Scientist: Let's start with the two chains. The target is an NAD(P)H-hydrate epimerase from Planctomycetota, an enzyme that interconverts the two mirror forms of damaged, hydrated NAD(P)H.

Target sequence: MPRIPANRIRVFDRDAGRLLDAQATSLYGIPGIVLMENAAAGAAEVAMEMVNHNSHIAILCGPGNNGGDGWAMARHLHNAGHEVWIASRTPPRKDSDAFTNAAIAERMGLVIRDAPDRLDNVDLIIDALFGTGLGRDVSGTLLDDIHLINTAGPPVLAVDLPSGMDADTGQPLGVAVRATATATFAGWKKGFLELEALRWTGDIHTIDIGAPLELHERLGSLLPAPQGHGRGD

Starting binder, 74 residues: MTKKELKDKFGELYKIDKKLWRKYLKYTYQIEDAEENGDSEEIINSLEEQREEVQKEIEKVEAKMREVAKQIKS

Structure prediction before any mutation:
């Protein structure tokens, strides 16, 4: 999927971003798994720019749609010739798009582990743990996994936003993944406007997921004009 | 109905639709939170049932919106 150039990027608060996906399905009939496939294909292209051919890639999938993007990315990266393994502590729910992509990965015989135990021996770590649904401070095994990512050493690609980041404020909810880059979908999270957010997101790549233009216009606001676009004398 | 009356009707339905989608999202966040905390299947299923009832109301409102939109174009 193509990337959205800076002059066409829209900003979505957490609810608006969630409504874009929901209304693409409800009002326009785009199945959620189609949006997930577009998201995963675009994010996989970002991942491939970060590594050499035949690289080793670890993907940490949460149980929700952010993890679903990770499962679909695993297929794309495997097909491109990379050695991929997935950590999944909690499987997706059986009636979800994430489950569909996890089941595909299993049928392909991809390496699936119950937990990440060592991340310093790969060329890239993909953070697909948790997206915009996070509403309170990180705790439990999610906290442990974020610490493991942040101390491992290899570059990190965050899917949609760094796990543990508040999508509206750009601040960690206790702790957040420190990403080398973020492949974010449809537009920027409101929190990405905060200067300090870059220390968590790294380089931001905005992926067009094919949601209708009318939803982008209705729910999002164009990114503020950058400094230096002054009026000439 | 006049074109103005139809556009006003669409606007009223849109306001209702937005409120219903906010309610849908509230349940979605509660479900995701409950899953992260390891809450019981009974709690999660109850939340999913409530969200499904909201989705049924959304479908009714959106069907009306599509019908009004057709009349505006005719």
């Amino acid at each position: 999927m193509p990337r959205i150039p800076a002059n066409r990027i829209r900003v979505f608060d957490r609810d608006a971003g969630r409504l874009l996906d929901a209304q693409a399905t409800s009002l326009y009939g785009i199945p959620g798994i189609v949006l997930m496939e577009n998201a995963a294909a675009g994010a996989a292209e970002v991942a491939m720019e970060m590594v050499n051919h035949n690289s080793h890639i670890a993907i940490l999938c949460g149980p929700g749609n952010n993890g679903g993007d990770g499962w679909a990315m695993a297929r794309h990266l495997h097909n491109a010739g990379h050695e991929v393994w997935i950590a999944s502590r909690t499987p997706p729910r059986k009636d979800s798009d994430a489950f569909t992509n996890a089941a595909i990965a299993e049928r392909m015989g991809l390496v699936i582990r119950d937990a990440p135990d060592r991340l310093d021996n790969v060329d890239l770590i993909i953070d697909a743990l948790f997206g915009t649904g996070l509403g309170r401070d990180v705790s439990g095994t999610l906290l442990d996994d974020i610490h493991l990512i942040n101390t491992a050493g290899p570059p990190v690609l965050a899917v949609d936003l760094p796990s543990g980041m508040d999508a509206d404020t750009g601040q960690p909810l206790g702790v957040a993944v420190r990403a080398t880059a973020t492949a974010t979908f449809a537009g920027w999270k409101k929190g990405f406007l905060e200067l300090e957010a870059l220390r968590w997101t790294g380089d931001i790549h905005t992926i067009d997921i094919g949601a209708p233009l009318e939803l982008h216009e209705r729910l999002g606001s164009l990114l503020p004009a950058p400094q230096g676009h002054g009026r000439g004398d | 109905m006049t074109k103005k009356e139809l556009k006003d009707k669409f606007g009223e339905l849109y306001k209702i639709d937005k409120k219903l989608w906010r309610k849908y999202l509230k349940y979605t966040y509660q479900i995701e939170d409950a899953e992260e905390n390891g809450d019981s299947e009974e709690i999660i299923n109850s939340l999913e049932e409530q969200r499904e009832e909201v989705q049924k109301e959304i479908e009714k409102v959106e069907a009306k919106m599509r019908e009004v939109a057709k009349q505006i174009k005719s």

How does the starting design sit?

Colleague: It is modelled as two helices, with helix 1 doing most of the work. Its Tyr14 lies against target Arg218, Trp21 and Leu25 cover a patch around Leu19 and Ala22, and Tyr29 rests on Arg14 and Arg18 while hydrogen-bonding to Asp15. Binder acids pair with target arginines: Glu32 with Arg18, Asp33 with Arg136, Glu35 and Glu48 with Arg93. On helix 2, Glu62 reaches Ser26 and Leu27. Structures and outcomes here all come from computation; nothing has been measured.

Scientist: The first edit is Asp33Glu, on helix 1, where Asp33 forms a salt bridge with target Arg136. Is it deleterious to binding of the target?

Colleague: No, it is predicted to be neutral, so the baseline stays. Glu33 keeps the charge but shows no steady contact, perhaps because the longer side chain settles less firmly here.

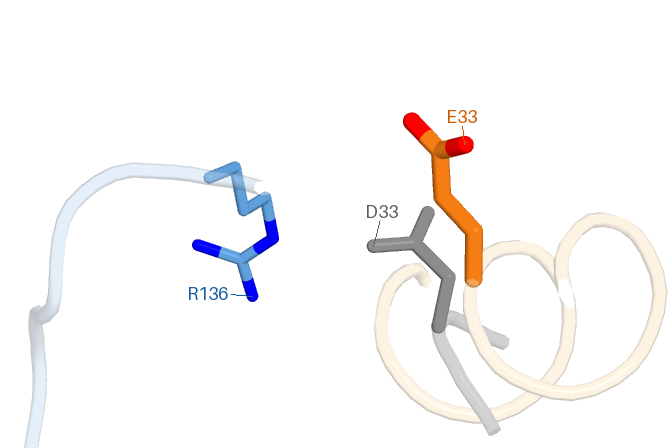
Asp33Glu, with the old side chain in gray, the new one in orange and target Arg136 in blue. These views use one predicted model apiece and draw its polar contacts as dashes; the text goes by what most predictions agree on, which may be fewer bonds.

Scientist: Next is Asn45Tyr, on helix 2. Asn45 has no steady target contact. Does the edit sacrifice binding strength?

Colleague: No, predicted strength is preserved, and the baseline is unchanged. Tyr45 finds no steady contact either, so this position probably lies outside the working interface.

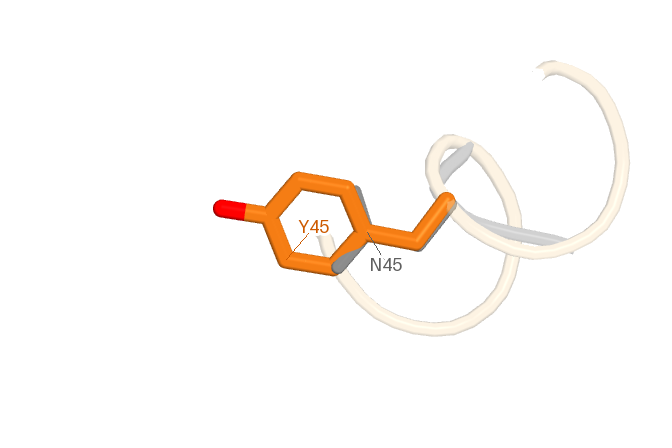
Asn45Tyr, with the old binder laid onto the new pose; no target residue is close enough to be drawn.

Scientist: Now two edits together: Asn37Glu and Ile44Leu. Asn37, on helix 1, hydrogen-bonds to target Arg136; Ile44, on helix 2, only grazes Arg93. Can this design out-bind the baseline?

Colleague: No, it is predicted to tie, and the baseline stays. Neither Glu37 nor Leu44 holds a steady contact. The lost hydrogen bond was probably worth little, though the pairing could hide opposing effects.

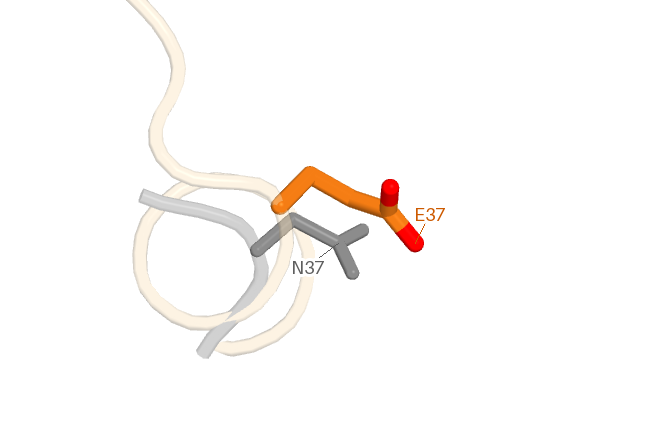
Asn37Glu, with the old binder laid onto the new pose; no target residue is close enough to be drawn.

Scientist: Ile58Met is on helix 2, where Ile58 just brushes target Ser26. Which direction does binding move?

Colleague: Downward, by prediction, so the edit is dropped. Met58 cannot be placed with confidence, and the contacts don't explain the loss.

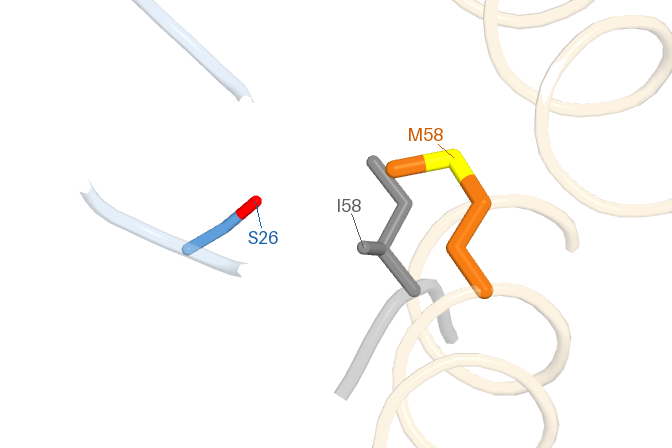
Ile58Met beside target Ser26.

Scientist: Tyr14Trp comes together with Asp33Glu, both on helix 1. In the baseline, Tyr14 lies on target Arg218 and Asp33 pairs with Arg136. Is the pair deleterious?

Colleague: No, it is predicted to be advantageous, and both edits join the baseline. Trp14 covers Gln23, Leu215 and Arg218, while Glu33 now keeps the salt bridge to Arg136. Asp33Glu was flat alone, so the larger aromatic surface of Trp14 is the likelier source, but a joint effect remains possible.

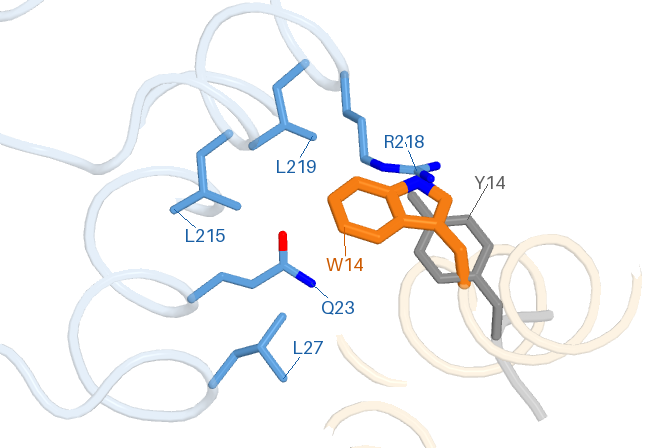
Tyr14Trp among target residues Gln23, Leu27, Leu215, Arg218 and Leu219.

Scientist: With Glu33 now in a salt bridge with target Arg136, the next edit is Glu33Ser. Does it sacrifice binding strength?

Colleague: No, strength is predicted to hold level, and the baseline keeps Glu33. Ser33 is short and uncharged and makes no steady contact. That suggests the salt bridge at this exposed arginine contributes little by itself.

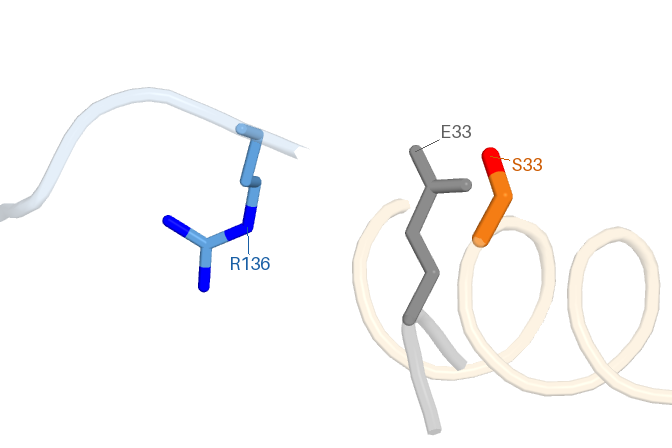
Glu33Ser beside target Arg136.

Scientist: Then Tyr29Phe with Ile58Leu. Tyr29, on helix 1, lies on target Arg14 and Arg18 and hydrogen-bonds to Asp15; Ile58, on helix 2, brushes Ser26. Can this design out-bind the baseline?

Colleague: No, it is predicted to fall short, and neither edit is kept. Phe29 and Leu58 have no steady contacts, and Glu32 loses its salt bridge with Arg18. Phenylalanine lacks the hydroxyl needed to hydrogen-bond Asp15, a plausible cause, although Leu58 may share the blame.

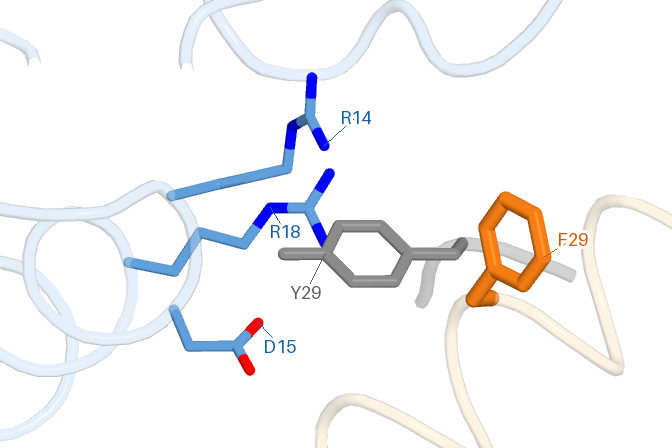
Tyr29Phe beside target residues Arg14, Asp15 and Arg18.

Scientist: Tyr29 again, this time Tyr29Arg with Glu62Ala. Tyr29 has the contacts we just described; Glu62, on helix 2, hydrogen-bonds to target Ser26 and lies against Leu27. Which direction does binding move?

Colleague: Sharply downward, according to the prediction, and the baseline stands. Neither new side chain is confidently placed. Arg29 would put positive charge beside Arg14 and Arg18, and Ala62 is too small and nonpolar to replace glutamate's contacts. The two effects can't be separated.

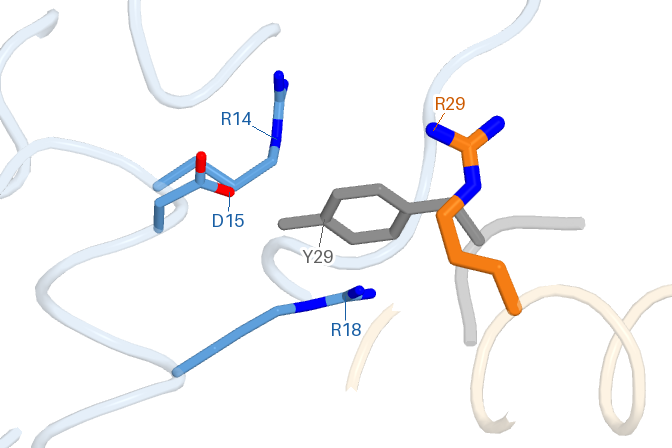
Tyr29Arg beside target residues Arg14, Asp15 and Arg18.

Scientist: Gly11Glu is near the start of helix 1, where Gly11 touches nothing on the target. Is it deleterious?

Colleague: No, it is predicted to be advantageous, and Glu11 enters the baseline. It forms a salt bridge with target Arg218. As the only edit, it can take the credit: a negative charge probably suits this arginine.

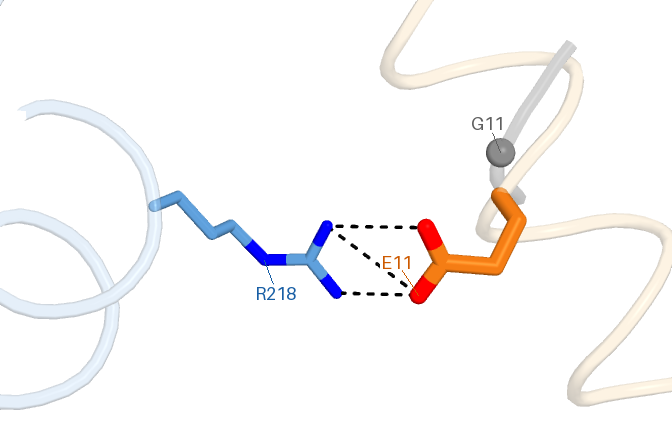
Gly11Glu beside target Arg218.

Scientist: Next, Trp14Asn and Asn37Trp together, both on helix 1. Trp14 covers target Gln23, Leu27, Leu215 and Arg218, and Asn37 hydrogen-bonds to Arg136. Does the pair sacrifice binding strength?

Colleague: Yes, a great deal of it is predicted to be lost, so the baseline stays. Asn14 merely grazes Arg218, while Trp37 lies against Arg136 and Ser139. The whole pose shifts, and the Glu11 salt bridge disappears. Small, polar Asn14 probably can't replace the indole's surface, though Trp37 may contribute to the shift.

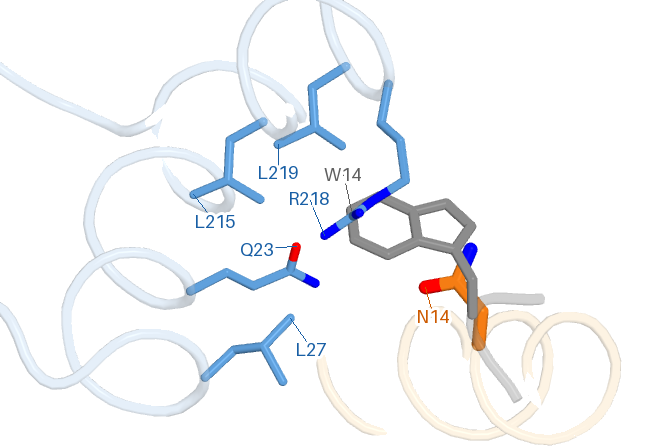
Trp14Asn among target residues Gln23, Leu27, Leu215, Arg218 and Leu219.

Scientist: Phe10Tyr and Glu36Met are also a helix 1 pair. Phe10 grazes target Arg218, and Glu36 has a salt bridge with Arg136. Can this design out-bind the baseline?

Colleague: Yes, by prediction it can, and both edits are carried forward. Met36 now lies on Leu134 and Arg136, while Tyr10 makes only light contact with Leu27, Tyr28 and Arg218. A nonpolar side chain probably suits Leu134 better than a charged one, but Tyr10's share is unknown.

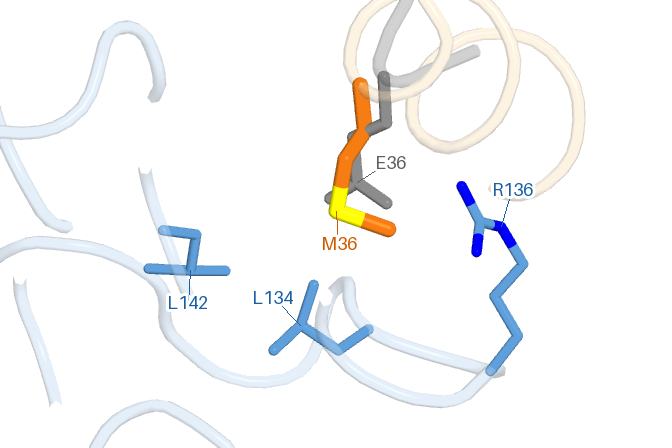
Glu36Met, with the old binder laid onto the new pose, near target residues Leu134, Arg136 and Leu142.

Scientist: Now Glu32Val with Glu33Lys. On helix 1, Glu32 pairs with target Arg18 and Glu33 with Arg136. Which direction does binding move?

Colleague: Steeply downward in the prediction, and the baseline is kept. Neither new residue holds a steady contact, and Tyr29 loses its hold on Arg14 and Asp15. Ser33 was tolerated, so losing Glu33's contact is unlikely to be the whole story. Val32 can't pair with Arg18, and Lys33 adds positive charge near Arg136; either could matter.

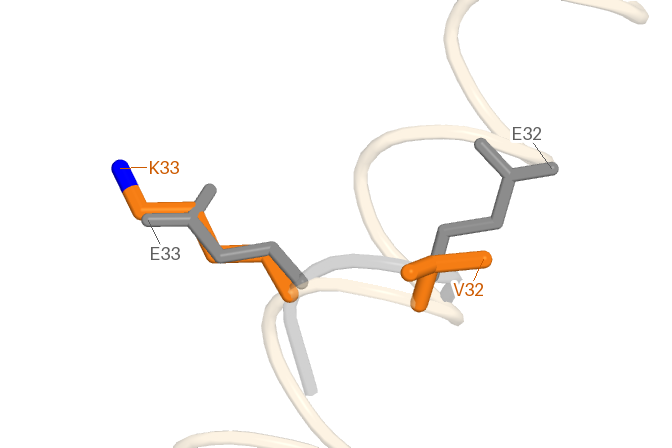
Glu32Val and Glu33Lys, with the old binder laid onto the new pose; no target residue is close enough to be drawn.

Scientist: Asn37Phe comes with Gln55Asn. Asn37 hydrogen-bonds to target Arg136; Gln55, on helix 2, has no steady contact. Is the pair deleterious?

Colleague: No, it is predicted to be advantageous, and both edits enter the baseline. Phe37 covers Leu134, Arg136 and Leu142, and Glu32 now also rests on Phe130. Asn55 still touches nothing, so the aromatic ring meeting two leucines is the likelier reason, though the edits weren't separated.

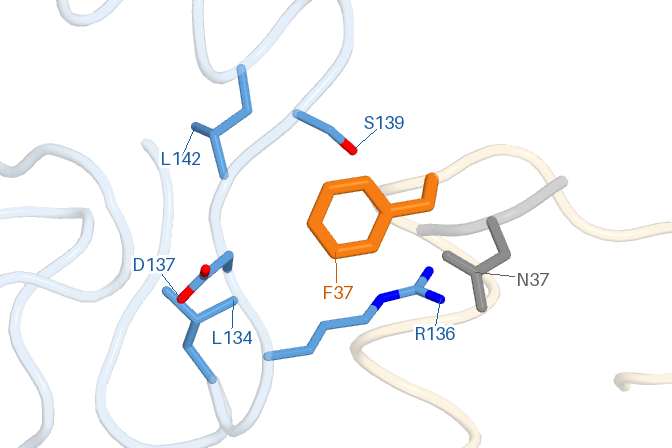
Asn37Phe among target residues Leu134, Arg136, Asp137, Ser139 and Leu142.

Scientist: Tyr29Asp and Glu48Gln, then. Tyr29 lies on target Arg14, Arg18 and Gly133 and hydrogen-bonds to Asp15; Glu48, on helix 2, pairs with Arg93. Does this sacrifice binding strength?

Colleague: Yes, some strength is predicted to be sacrificed, and the baseline is unchanged. Asp29 does form salt bridges with Arg14 and Arg18, but Glu32 loses its own with Arg18, and Gln48 only skims Arg93. Asp29 has charge but no aromatic ring, which may be the cost, with Gln48's lost charge possibly adding to it.

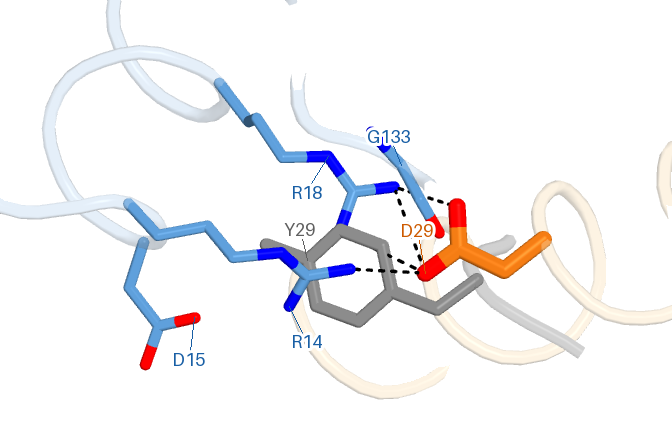
Tyr29Asp beside target residues Arg14, Asp15, Arg18 and Gly133.

Scientist: Glu11Thr with Glu62Gln: Glu11 pairs with target Arg218, and Glu62 hydrogen-bonds to Ser26 and the backbone of Leu27. Can this design out-bind the baseline?

Colleague: No, it is predicted to fall far short, so both glutamates stay. Thr11 has no steady contact, and Gln62 keeps only its packing against Leu27. Uncharged Thr11 can't form the salt bridge, a likely part of the loss, but the Gln62 share is unresolved.

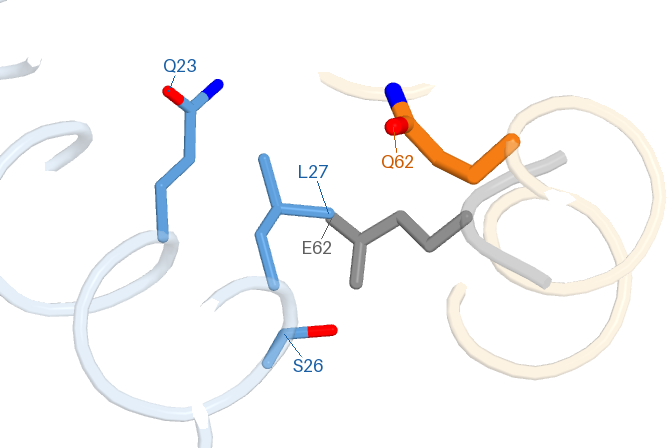
Glu62Gln beside target residues Gln23, Ser26 and Leu27.

Scientist: And Glu62Gln with Arg22Lys? Arg22, on helix 1, barely meets target Asp15, and Glu62 has the contacts just given. Which direction does binding move?

Colleague: Downward, by prediction, and the baseline stays. Lys22 has no steady contact, yet Gln62 keeps every contact glutamate had. The contacts therefore don't account for the drop.

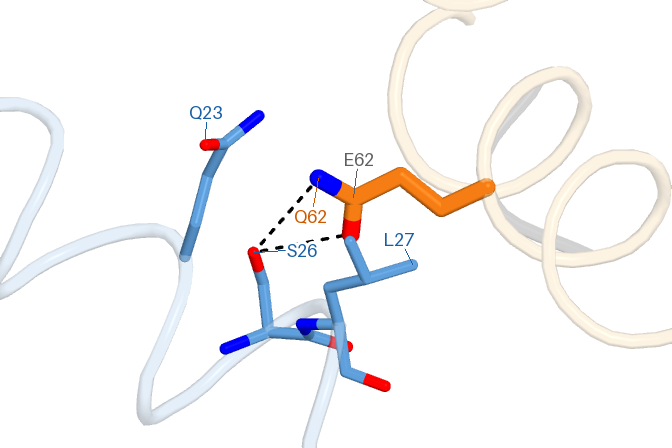
Glu62Gln, from the design with Arg22Lys, beside target residues Gln23, Ser26 and Leu27.

Scientist: So which design is best overall?

Colleague: The one that gained Phe37 and Asn55. It also carries Tyr10, Glu11, Trp14, Glu33 and Met36, and it is predicted to bind far better than the starting design, with a confidently modelled interface.

Final binder sequence: MTKKELKDKYEELWKIDKKLWRKYLKYTYQIEEAEMFGDSEEIINSLEEQREEVNKEIEKVEAKMREVAKQIKS

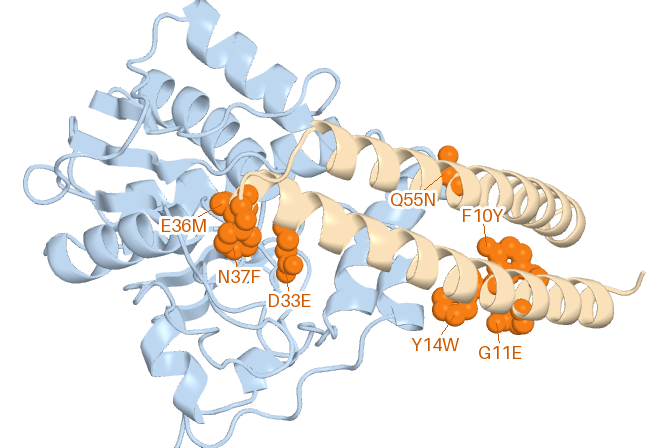
The whole final complex, with the target in pale blue, the binder in pale orange and the side chains that differ from the start as orange spheres.

Scientist: What does this target want from a binder?

Colleague: The predictions favor a helix that alternates greasy contacts with acids. Position 14 wants a broad aromatic, best as tryptophan, over Arg218 and its neighbors. Position 29 wants tyrosine: phenylalanine, arginine and aspartate all came with losses, so ring and hydroxyl seem to matter together. Positions 36 and 37 favor nonpolar side chains, methionine and phenylalanine, near Leu134 and Leu142.

Glutamate at 11 suits Arg218, the clearest charge lesson because it was tested alone. Glutamates at 32 and 48 face Arg18 and Arg93, but their replacements were only tried in pairs. Glutamate also looks preferable at 62, for reasons the contacts leave open. Position 33 is forgiving: aspartate, glutamate and serine all pass, though lysine appeared in a poor pair.

What to avoid is added positive charge facing this arginine-rich surface, and small polar residues where an aromatic covers it. Keep Ile58 too, since methionine there is predicted to hurt. A new salt bridge isn't enough if it costs a well-fitted ring, as Asp29 suggests.